The target is Snakin-1, from flowering plants (Mesangiospermae).

Target sequence: MAGSEIGGTTAFCSGKCQVRCSKASIKDGCLKYCNICCKECKCVPPGTYGNKDQCPCYRDKVVKGTKKPKCP

Starting nanobody, numbered sequentially along the chain: QVQLVESGGGLVQAGGSLRLSCAASGRTSGIYLTGWFRQAPGKERDIVAAIYLKSGETYYADSVKGRFTISRDNAKNTVYLQMNSLKPEDTAVYYCNAISYSPSSGGATSSWGQGTQVTVSS

Predicted structure:
Amino acid sequence: MAGSEIGGTTAFCSGKCQVRCSKASIKDGCLKYCNICCKECKCVPPGTYGNKDQCPCYRDKVVKGTKKPKCP
Amino acid sequence: QVQLVESGGGLVQAGGSLRLSCAASGRTSGIYLTGWFRQAPGKERDIVAAIYLKSGETYYADSVKGRFTISRDNAKNTVYLQMNSLKPEDTAVYYCNAISYSPSSGGATSSWGQGTQVTVSS
Repeated sequence: MAGSEIGGTTAFCSGKCQVRCSKASIKDGCLKYCNICCKECKCVPPGTYGNKDQCPCYRDKVVKGTKKPKCP
Repeated sequence: QVQLVESGGGLVQAGGSLRLSCAASGRTSGIYLTGWFRQAPGKERDIVAAIYLKSGETYYADSVKGRFTISRDNAKNTVYLQMNSLKPEDTAVYYCNAISYSPSSGGATSSWGQGTQVTVSS
């Protein structure tokens, strides 16, 4: 049953993260964390920046031990 | 916590149309993403379409682009799937899936409906 919900399919997360990271200066790093966060939160905010209120789990993820946003 | 009820399935001839509904009840305020999956006998459950409830932005599987339209009515806590130009290959049980977030849970929670059968005859 793994990968059967929204955000659990590789196609959904990979596709949304390509768009999200299309303007990132460090694209490989952006794609890595975007996909990790999509797997955890089953969502990627629309567009290349902002809109994190549409994916509140994604919005709220921070780097462990910091208040720095984990998800691009 | 969240209950999803699908409706609108049935038997239809190829080329026909059906409109599915997914009504959400319970703790619906945390839902941020809702979509449709389908599962044909002997196959895996595959994503069909999804919609961001706040913005209305959509996602479609390639196999349904141009034929299916997902939409929402936030006042009714309901998401719809308009299925046009139906093919026998669209025959499946269609399931509604909603993704919710609660700060106390710390993560995303997935809820599923019971499914509604769509059968497309040639």

All structures and outcomes here are computed predictions, and none has been confirmed by experiment.

Q: What does Y32L+Y59N+I99F do to the starting nanobody? Its Y32 hydrogen-bonds to the target's C41 backbone and packs against C43, C55 and P56. Its Y59 rests on the target's F12 and K16, and its I99 on E5, I6 and K42.

A: The design scores far below the start, which remains the parent, meaning the best design so far. No reliable pose emerges. Losing two aromatic rings while enlarging residue 99 may disturb several patches at once.

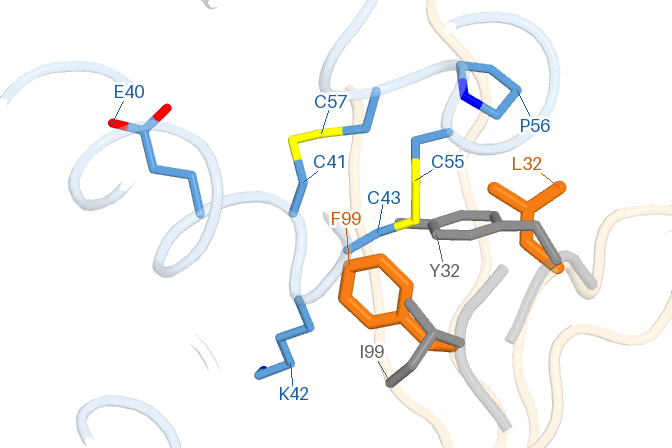
Y32L and I99F near the target's C41, K42, C43 and P56, with old side chains gray, new ones orange and target residues blue. In every panel, a dashed line is a polar contact in that particular model; only those that persist from model to model count as bonds in the text.

Q: In CDR3, A108 lies against the target's C41. How does A108G fare?

A: It is expected to enhance affinity and becomes the parent. G108 makes backbone hydrogen bonds with the target's E40 and K42. The binder's Y52 and S55 also gain contact with the target's Q54, and its G106 with K61. Glycine's flexibility and lack of a side chain probably let the two main chains approach closely enough to pair.

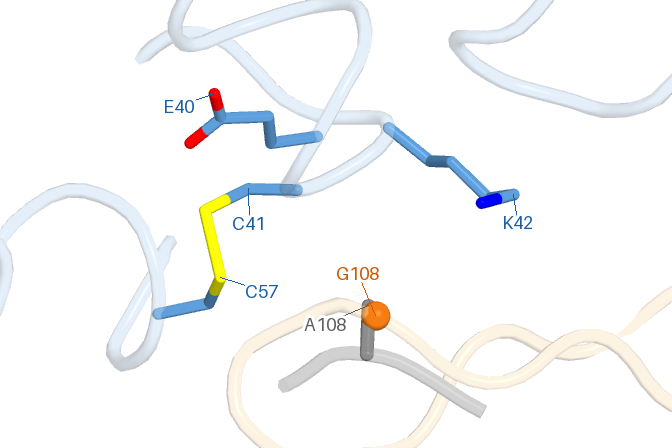
A108G beside the target's E40, C41 and K42.

Q: The binder's I99 packs against the target's I6 and K42, Y101 covers P56 and C57 and hydrogen-bonds to D60, and G107 grazes E40 and C57. What follows from I99Y+Y101R+G107S?

A: Predicted affinity falls sharply, and the binder has no dependable placement. Arginine might seem a good partner for the target's D60, but any benefit is hidden, perhaps because a ring at 99 crowds the interface.

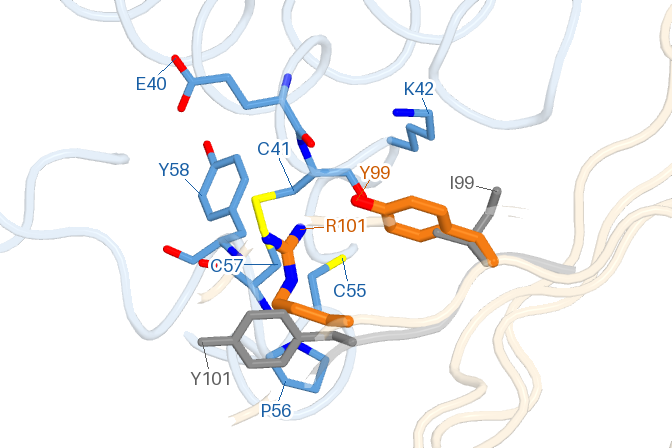
I99Y and Y101R, overlaid on the parent's pose, near the target's K42, P56 and C57.

Q: And Y32K+T34V+S110H? The binder's Y32 sits on the target's C41, C43, C55 and P56, T34 brushes I6, and S110 hydrogen-bonds to E5 and touches K42.

A: This comes out far behind in the prediction, with an uncertain pose. Charged lysine is plausibly a poor replacement for a ring on a cysteine and proline surface, though the other mutations may contribute.

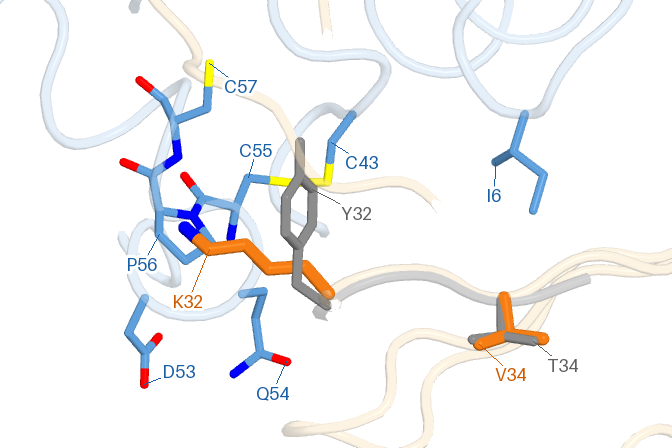
Y32K and T34V, overlaid on the parent's pose, near the target's I6, C43, C55 and P56.

Q: I99P+Y101G+T109Y alters the binder's I99, on the target's I6 and K42, and Y101, on P56, C57 and D60. T109 has no lasting contact. What happens?

A: The design scores above the parent and replaces it. The pose shifts: Y109 now packs against the target's I6 and K42, P99 keeps K42, and G101 only skims P56 and C57. The binder's Y32 leaves the target's C41, C43 and C55 and gains Q54, while framework residues E44 and R45 reach G7 and I6. Proline may shape the loop so that the new tyrosine can cover I6, but no mutation can be credited alone.

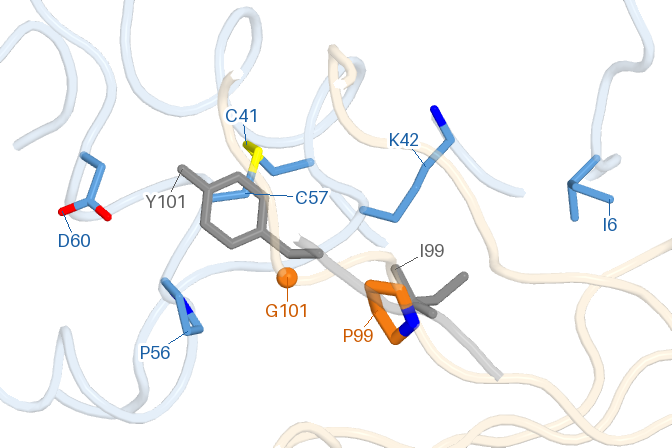
Y101G and I99P near the target's K42, P56, C57 and D60.

Q: Now the binder's P99 touches the target's K42, Y109 lies on I6 and K42, and G107 lightly meets E40, C41 and C57. What does P99S+G107F+Y109F bring?

A: It is expected to reduce affinity greatly, and no convincing complex forms in the prediction. Serine may loosen the loop, and phenylalanine at 107 may be too bulky so near the target.

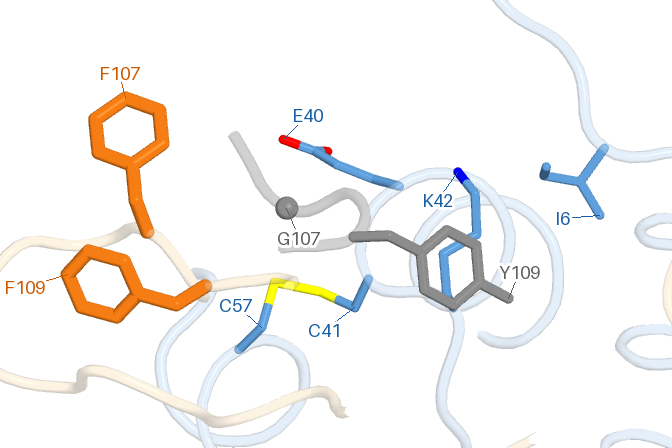
G107F and Y109F, overlaid on the parent's pose, near the target's I6, E40, C41 and K42.

Q: The binder's T58 backbone hydrogen-bonds to the target's K16, Y59 packs against F12, and P103 against D60. Where does T58I+Y59F+P103L land?

A: It scores far below the parent. All those contacts survive, F59 adds the target's A11, and Y52 adds K16, while the binder's E44 loses G7. The contacts do not explain so large a drop.

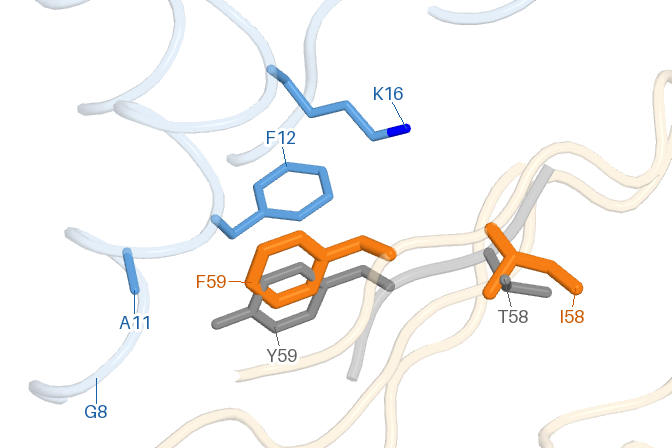
Y59F and T58I beside the target's A11, F12 and K16.

Q: What about S55I+Y59T+G106R? The binder's S55 is in faint contact with the target's P46 and Q54, Y59 lies on F12, and G106 grazes E40.

A: The prediction puts it well behind. I55 packs against the target's Q54, R106 brushes K61, and T59 trades F12 for a hydrogen bond to K16. The binder's R45 gains a backbone bond with the target's G8, but F37 and R45 lose I6, and E44 loses G7. New polar bonds apparently fail to make up for the lost hydrophobic packing.

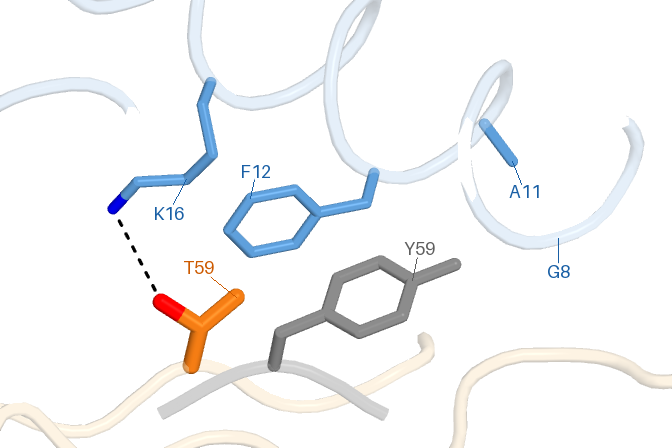
Y59T near the target's F12 and K16.

Q: The binder's Y52 hydrogen-bonds to the target's V44 backbone and packs against V44 and P46. G101 skims P56 and C57, and Y109 covers I6 and K42. How does Y52L+G101T+Y109F compare?

A: A large loss of affinity is predicted. The binder adopts another pose, where L52 and T101 have no stable contacts and F109 meets the target's Q18, S22 and K27. Removing the Y52 anchor is a possible cause.

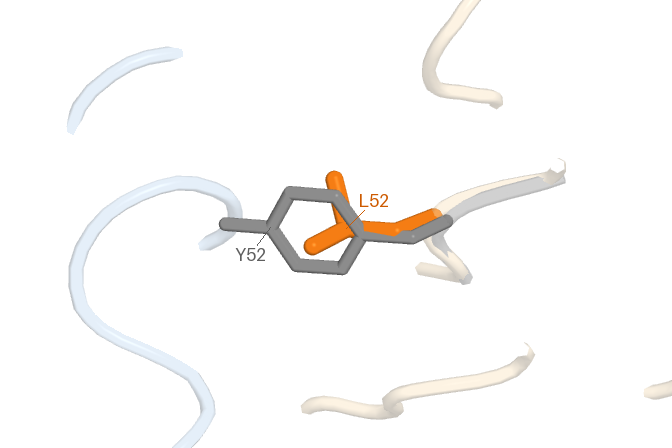
Y52L, with the parent overlaid on the variant's pose and no target residue drawn.

Q: The binder's G108 pairs with the target's E40 backbone, P99 touches K42, and Y109 covers I6 and K42. What is the effect of P99L+G108D+Y109N?

A: The design scores far lower and lacks a trustworthy pose. Aspartate puts a side chain where even alanine fared worse than glycine, and brings negative charge near the target's E40. Changes at 99 and 109 may compound this.

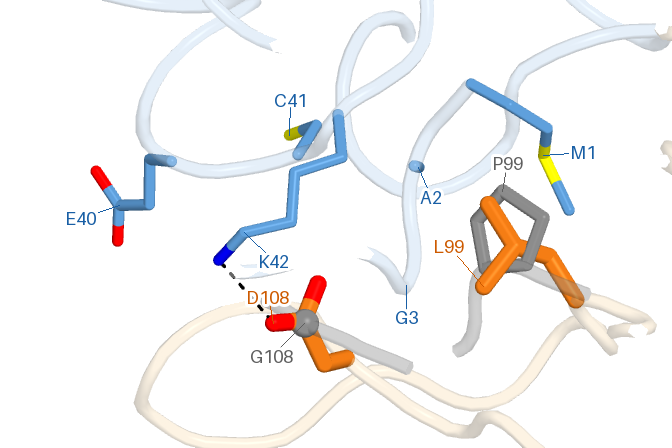
P99L and G108D near the target's E40, C41 and K42.

Q: How about L33M+Y59R+G101A, where the binder's L33 rests on the target's C43, Y59 on F12, and G101 lightly on P56 and C57?

A: It falls far behind in the prediction, with the placement unresolved. Arginine at 59 gives up a ring against the target's F12 and may be repelled by K16, although its share of the loss is unknown.

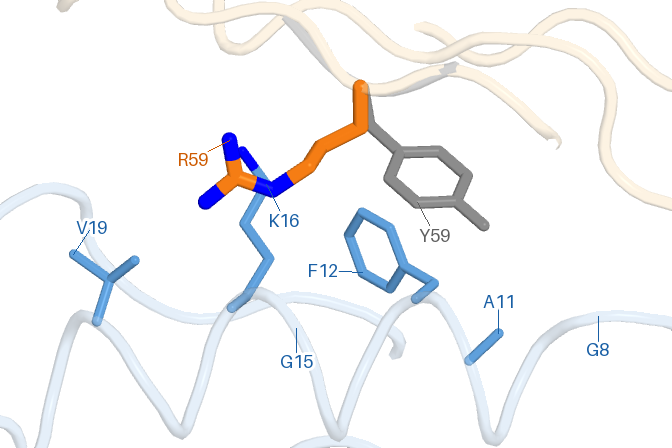
Y59R, overlaid on the parent's pose, near the target's F12 and K16.

Q: What does Y52V do by itself? This binder tyrosine lies on the target's V44 and P46 and hydrogen-bonds to the V44 backbone.

A: It is expected to reduce affinity sharply. The pose changes, leaving V52 against the target's A11. Valine, like leucine earlier, offers neither a flat ring nor a hydroxyl, which suggests that Y52 holds the binder in place through one or both.

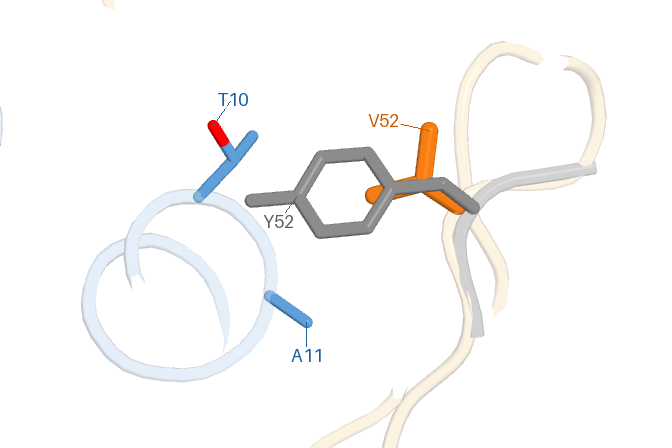
Y52V near the target's T10 and A11, with the parent overlaid on the variant's pose.

Q: The binder's E57 forms a salt bridge with the target's K16 and packs against P46. P103 touches D60, and G106 brushes E40. What comes of E57Q+P103A+G106Q?

A: It scores below the parent. Q57 keeps the target's P46 but loses the salt bridge, A103 keeps D60 and adds a backbone bond to K61, and Q106 finds no steady partner. The missing charge at 57 is a likely contributor.

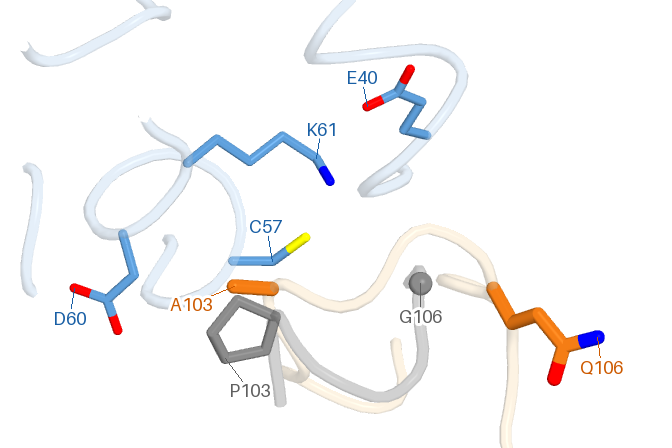
P103A and G106Q near the target's E40, D60 and K61.

Q: In this parent, the binder's Y32 packs against the target's Q54 and P56. What does Y32G change?

A: Predicted affinity drops steeply. G32 scarcely reaches Q54 and no longer touches P56. Aromatic rings stack well on proline, so that packing probably still matters after the earlier shift in pose.

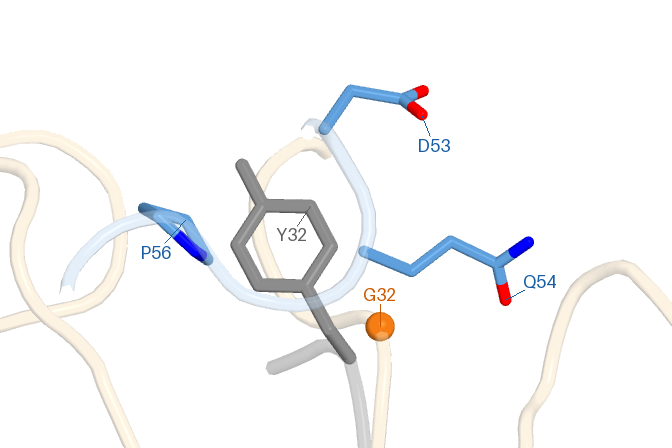
Y32G beside the target's Q54 and P56.

Q: What of Y32M+T58Q+Y109V? The binder's Y32 lies on the target's Q54 and P56, the T58 backbone bonds to K16, and Y109 covers I6 and K42.

A: This design scores far below the parent, and its pose is unreliable. Flexible methionine and short valine probably cannot replace the broad tyrosine faces, though their effects are not separated.

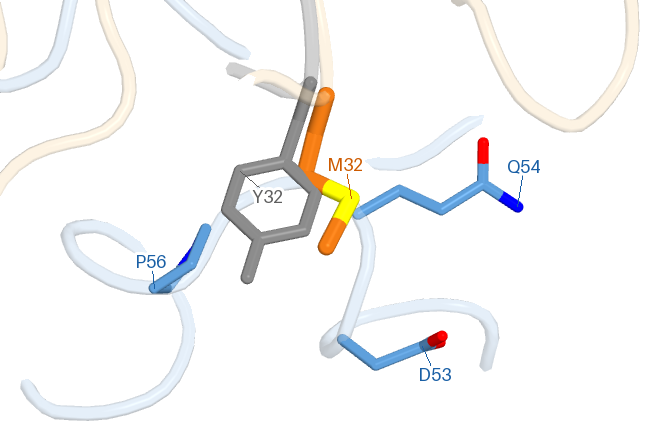
Y32M near the target's Q54 and P56.

Q: S55V+G101N+G107A changes binder residues with only glancing contacts: S55 with the target's P46 and Q54, G101 with P56 and C57, and G107 with E40, C41 and C57. What results?

A: It comes out ahead in the prediction and becomes the parent. V55 packs against the target's P46 and Q54, N101 packs against P56 and pairs with the C57 backbone, and A107 just brushes E40. The binder's P103 gains a backbone bond to K61. Modestly larger side chains seem to fill gaps while sparing the anchors, but the credit belongs to the set.

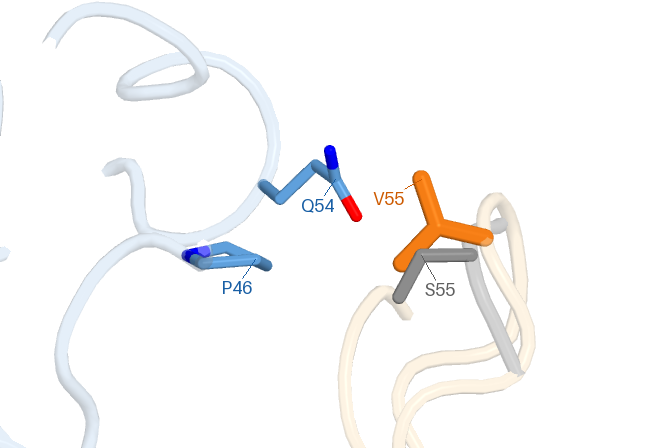
S55V beside the target's P46 and Q54.

Q: The binder's E57 still pairs with the target's K16 and rests on P46. How does E57G do?

A: It is expected to reduce affinity by a wide margin. G57 has no lasting contact, and the binder's V55 and D46 lose the target's Q54 and G7, respectively. Glutamine kept the packing and cost less, albeit alongside other mutations, so both charge and length probably count here.

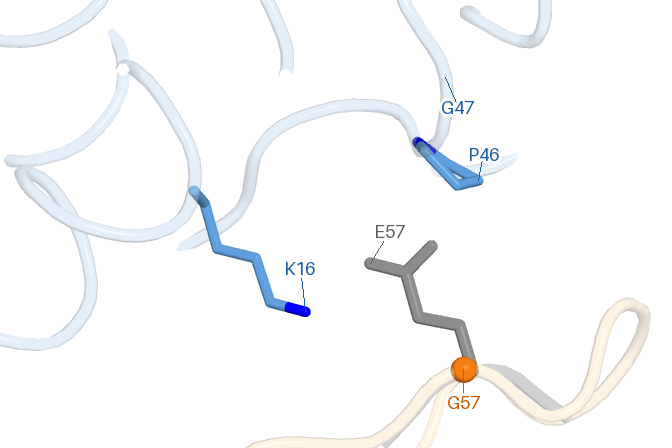
E57G near the target's K16 and P46.

Q: The binder's P99 touches the target's K42, N101 meets P56 and the C57 backbone, and Y109 covers I6 and K42. What does P99N+N101G+Y109T yield?

A: It scores far below the parent, with no credible pose. Glycine at 101 was tolerated earlier, so losing the proline and tyrosine is the likelier cause.

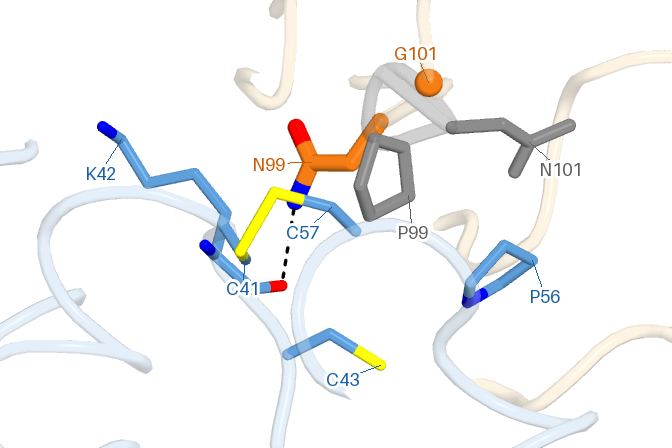
P99N and N101G near the target's K42, P56 and C57.

The best design overall carries S55V+I99P+Y101N+G107A+A108G+T109Y. It scores far above the start, with a confidently predicted interface.

Final sequence: QVQLVESGGGLVQAGGSLRLSCAASGRTSGIYLTGWFRQAPGKERDIVAAIYLKVGETYYADSVKGRFTISRDNAKNTVYLQMNSLKPEDTAVYYCNAPSNSPSSGAGYSSWGQGTQVTVSS

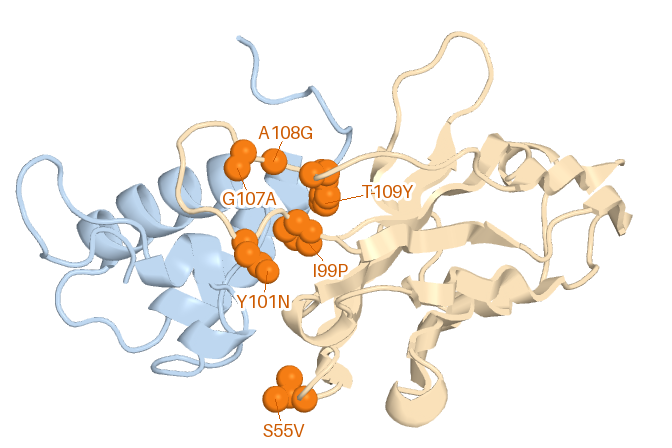
The final complex, with the target pale blue, the binder pale orange and the side chains that differ from the start as orange spheres.

For this target, the predictions favor tyrosine at binder position 52, against the target's V44 and P46, and at 32, against Q54 and P56. They favor glutamate at 57, reaching the target's K16 and P46, and glycine at 108, where the backbone pairs with E40. Single mutations support each of these choices.

With evidence only from combined mutations, they also favor proline at binder position 99 and tyrosine at 109 around the target's K42 and I6, tyrosine at 59 on F12, valine at 55 on P46 and Q54, and asparagine at 101 on P56. In the modelled complex, the binder's K54 forms a salt bridge with the target's D53, and framework residues F37, R45, D46, I47 and W112 enclose the target's I6 to G8.

The predictions argue against trading the interface tyrosines for smaller or charged residues at 32, 52, 59 and 109, removing the charge at 57, and adding a side chain at 108. Bulky residues at 99, 106 and 107 appear only in designs that score poorly, so they too are best avoided.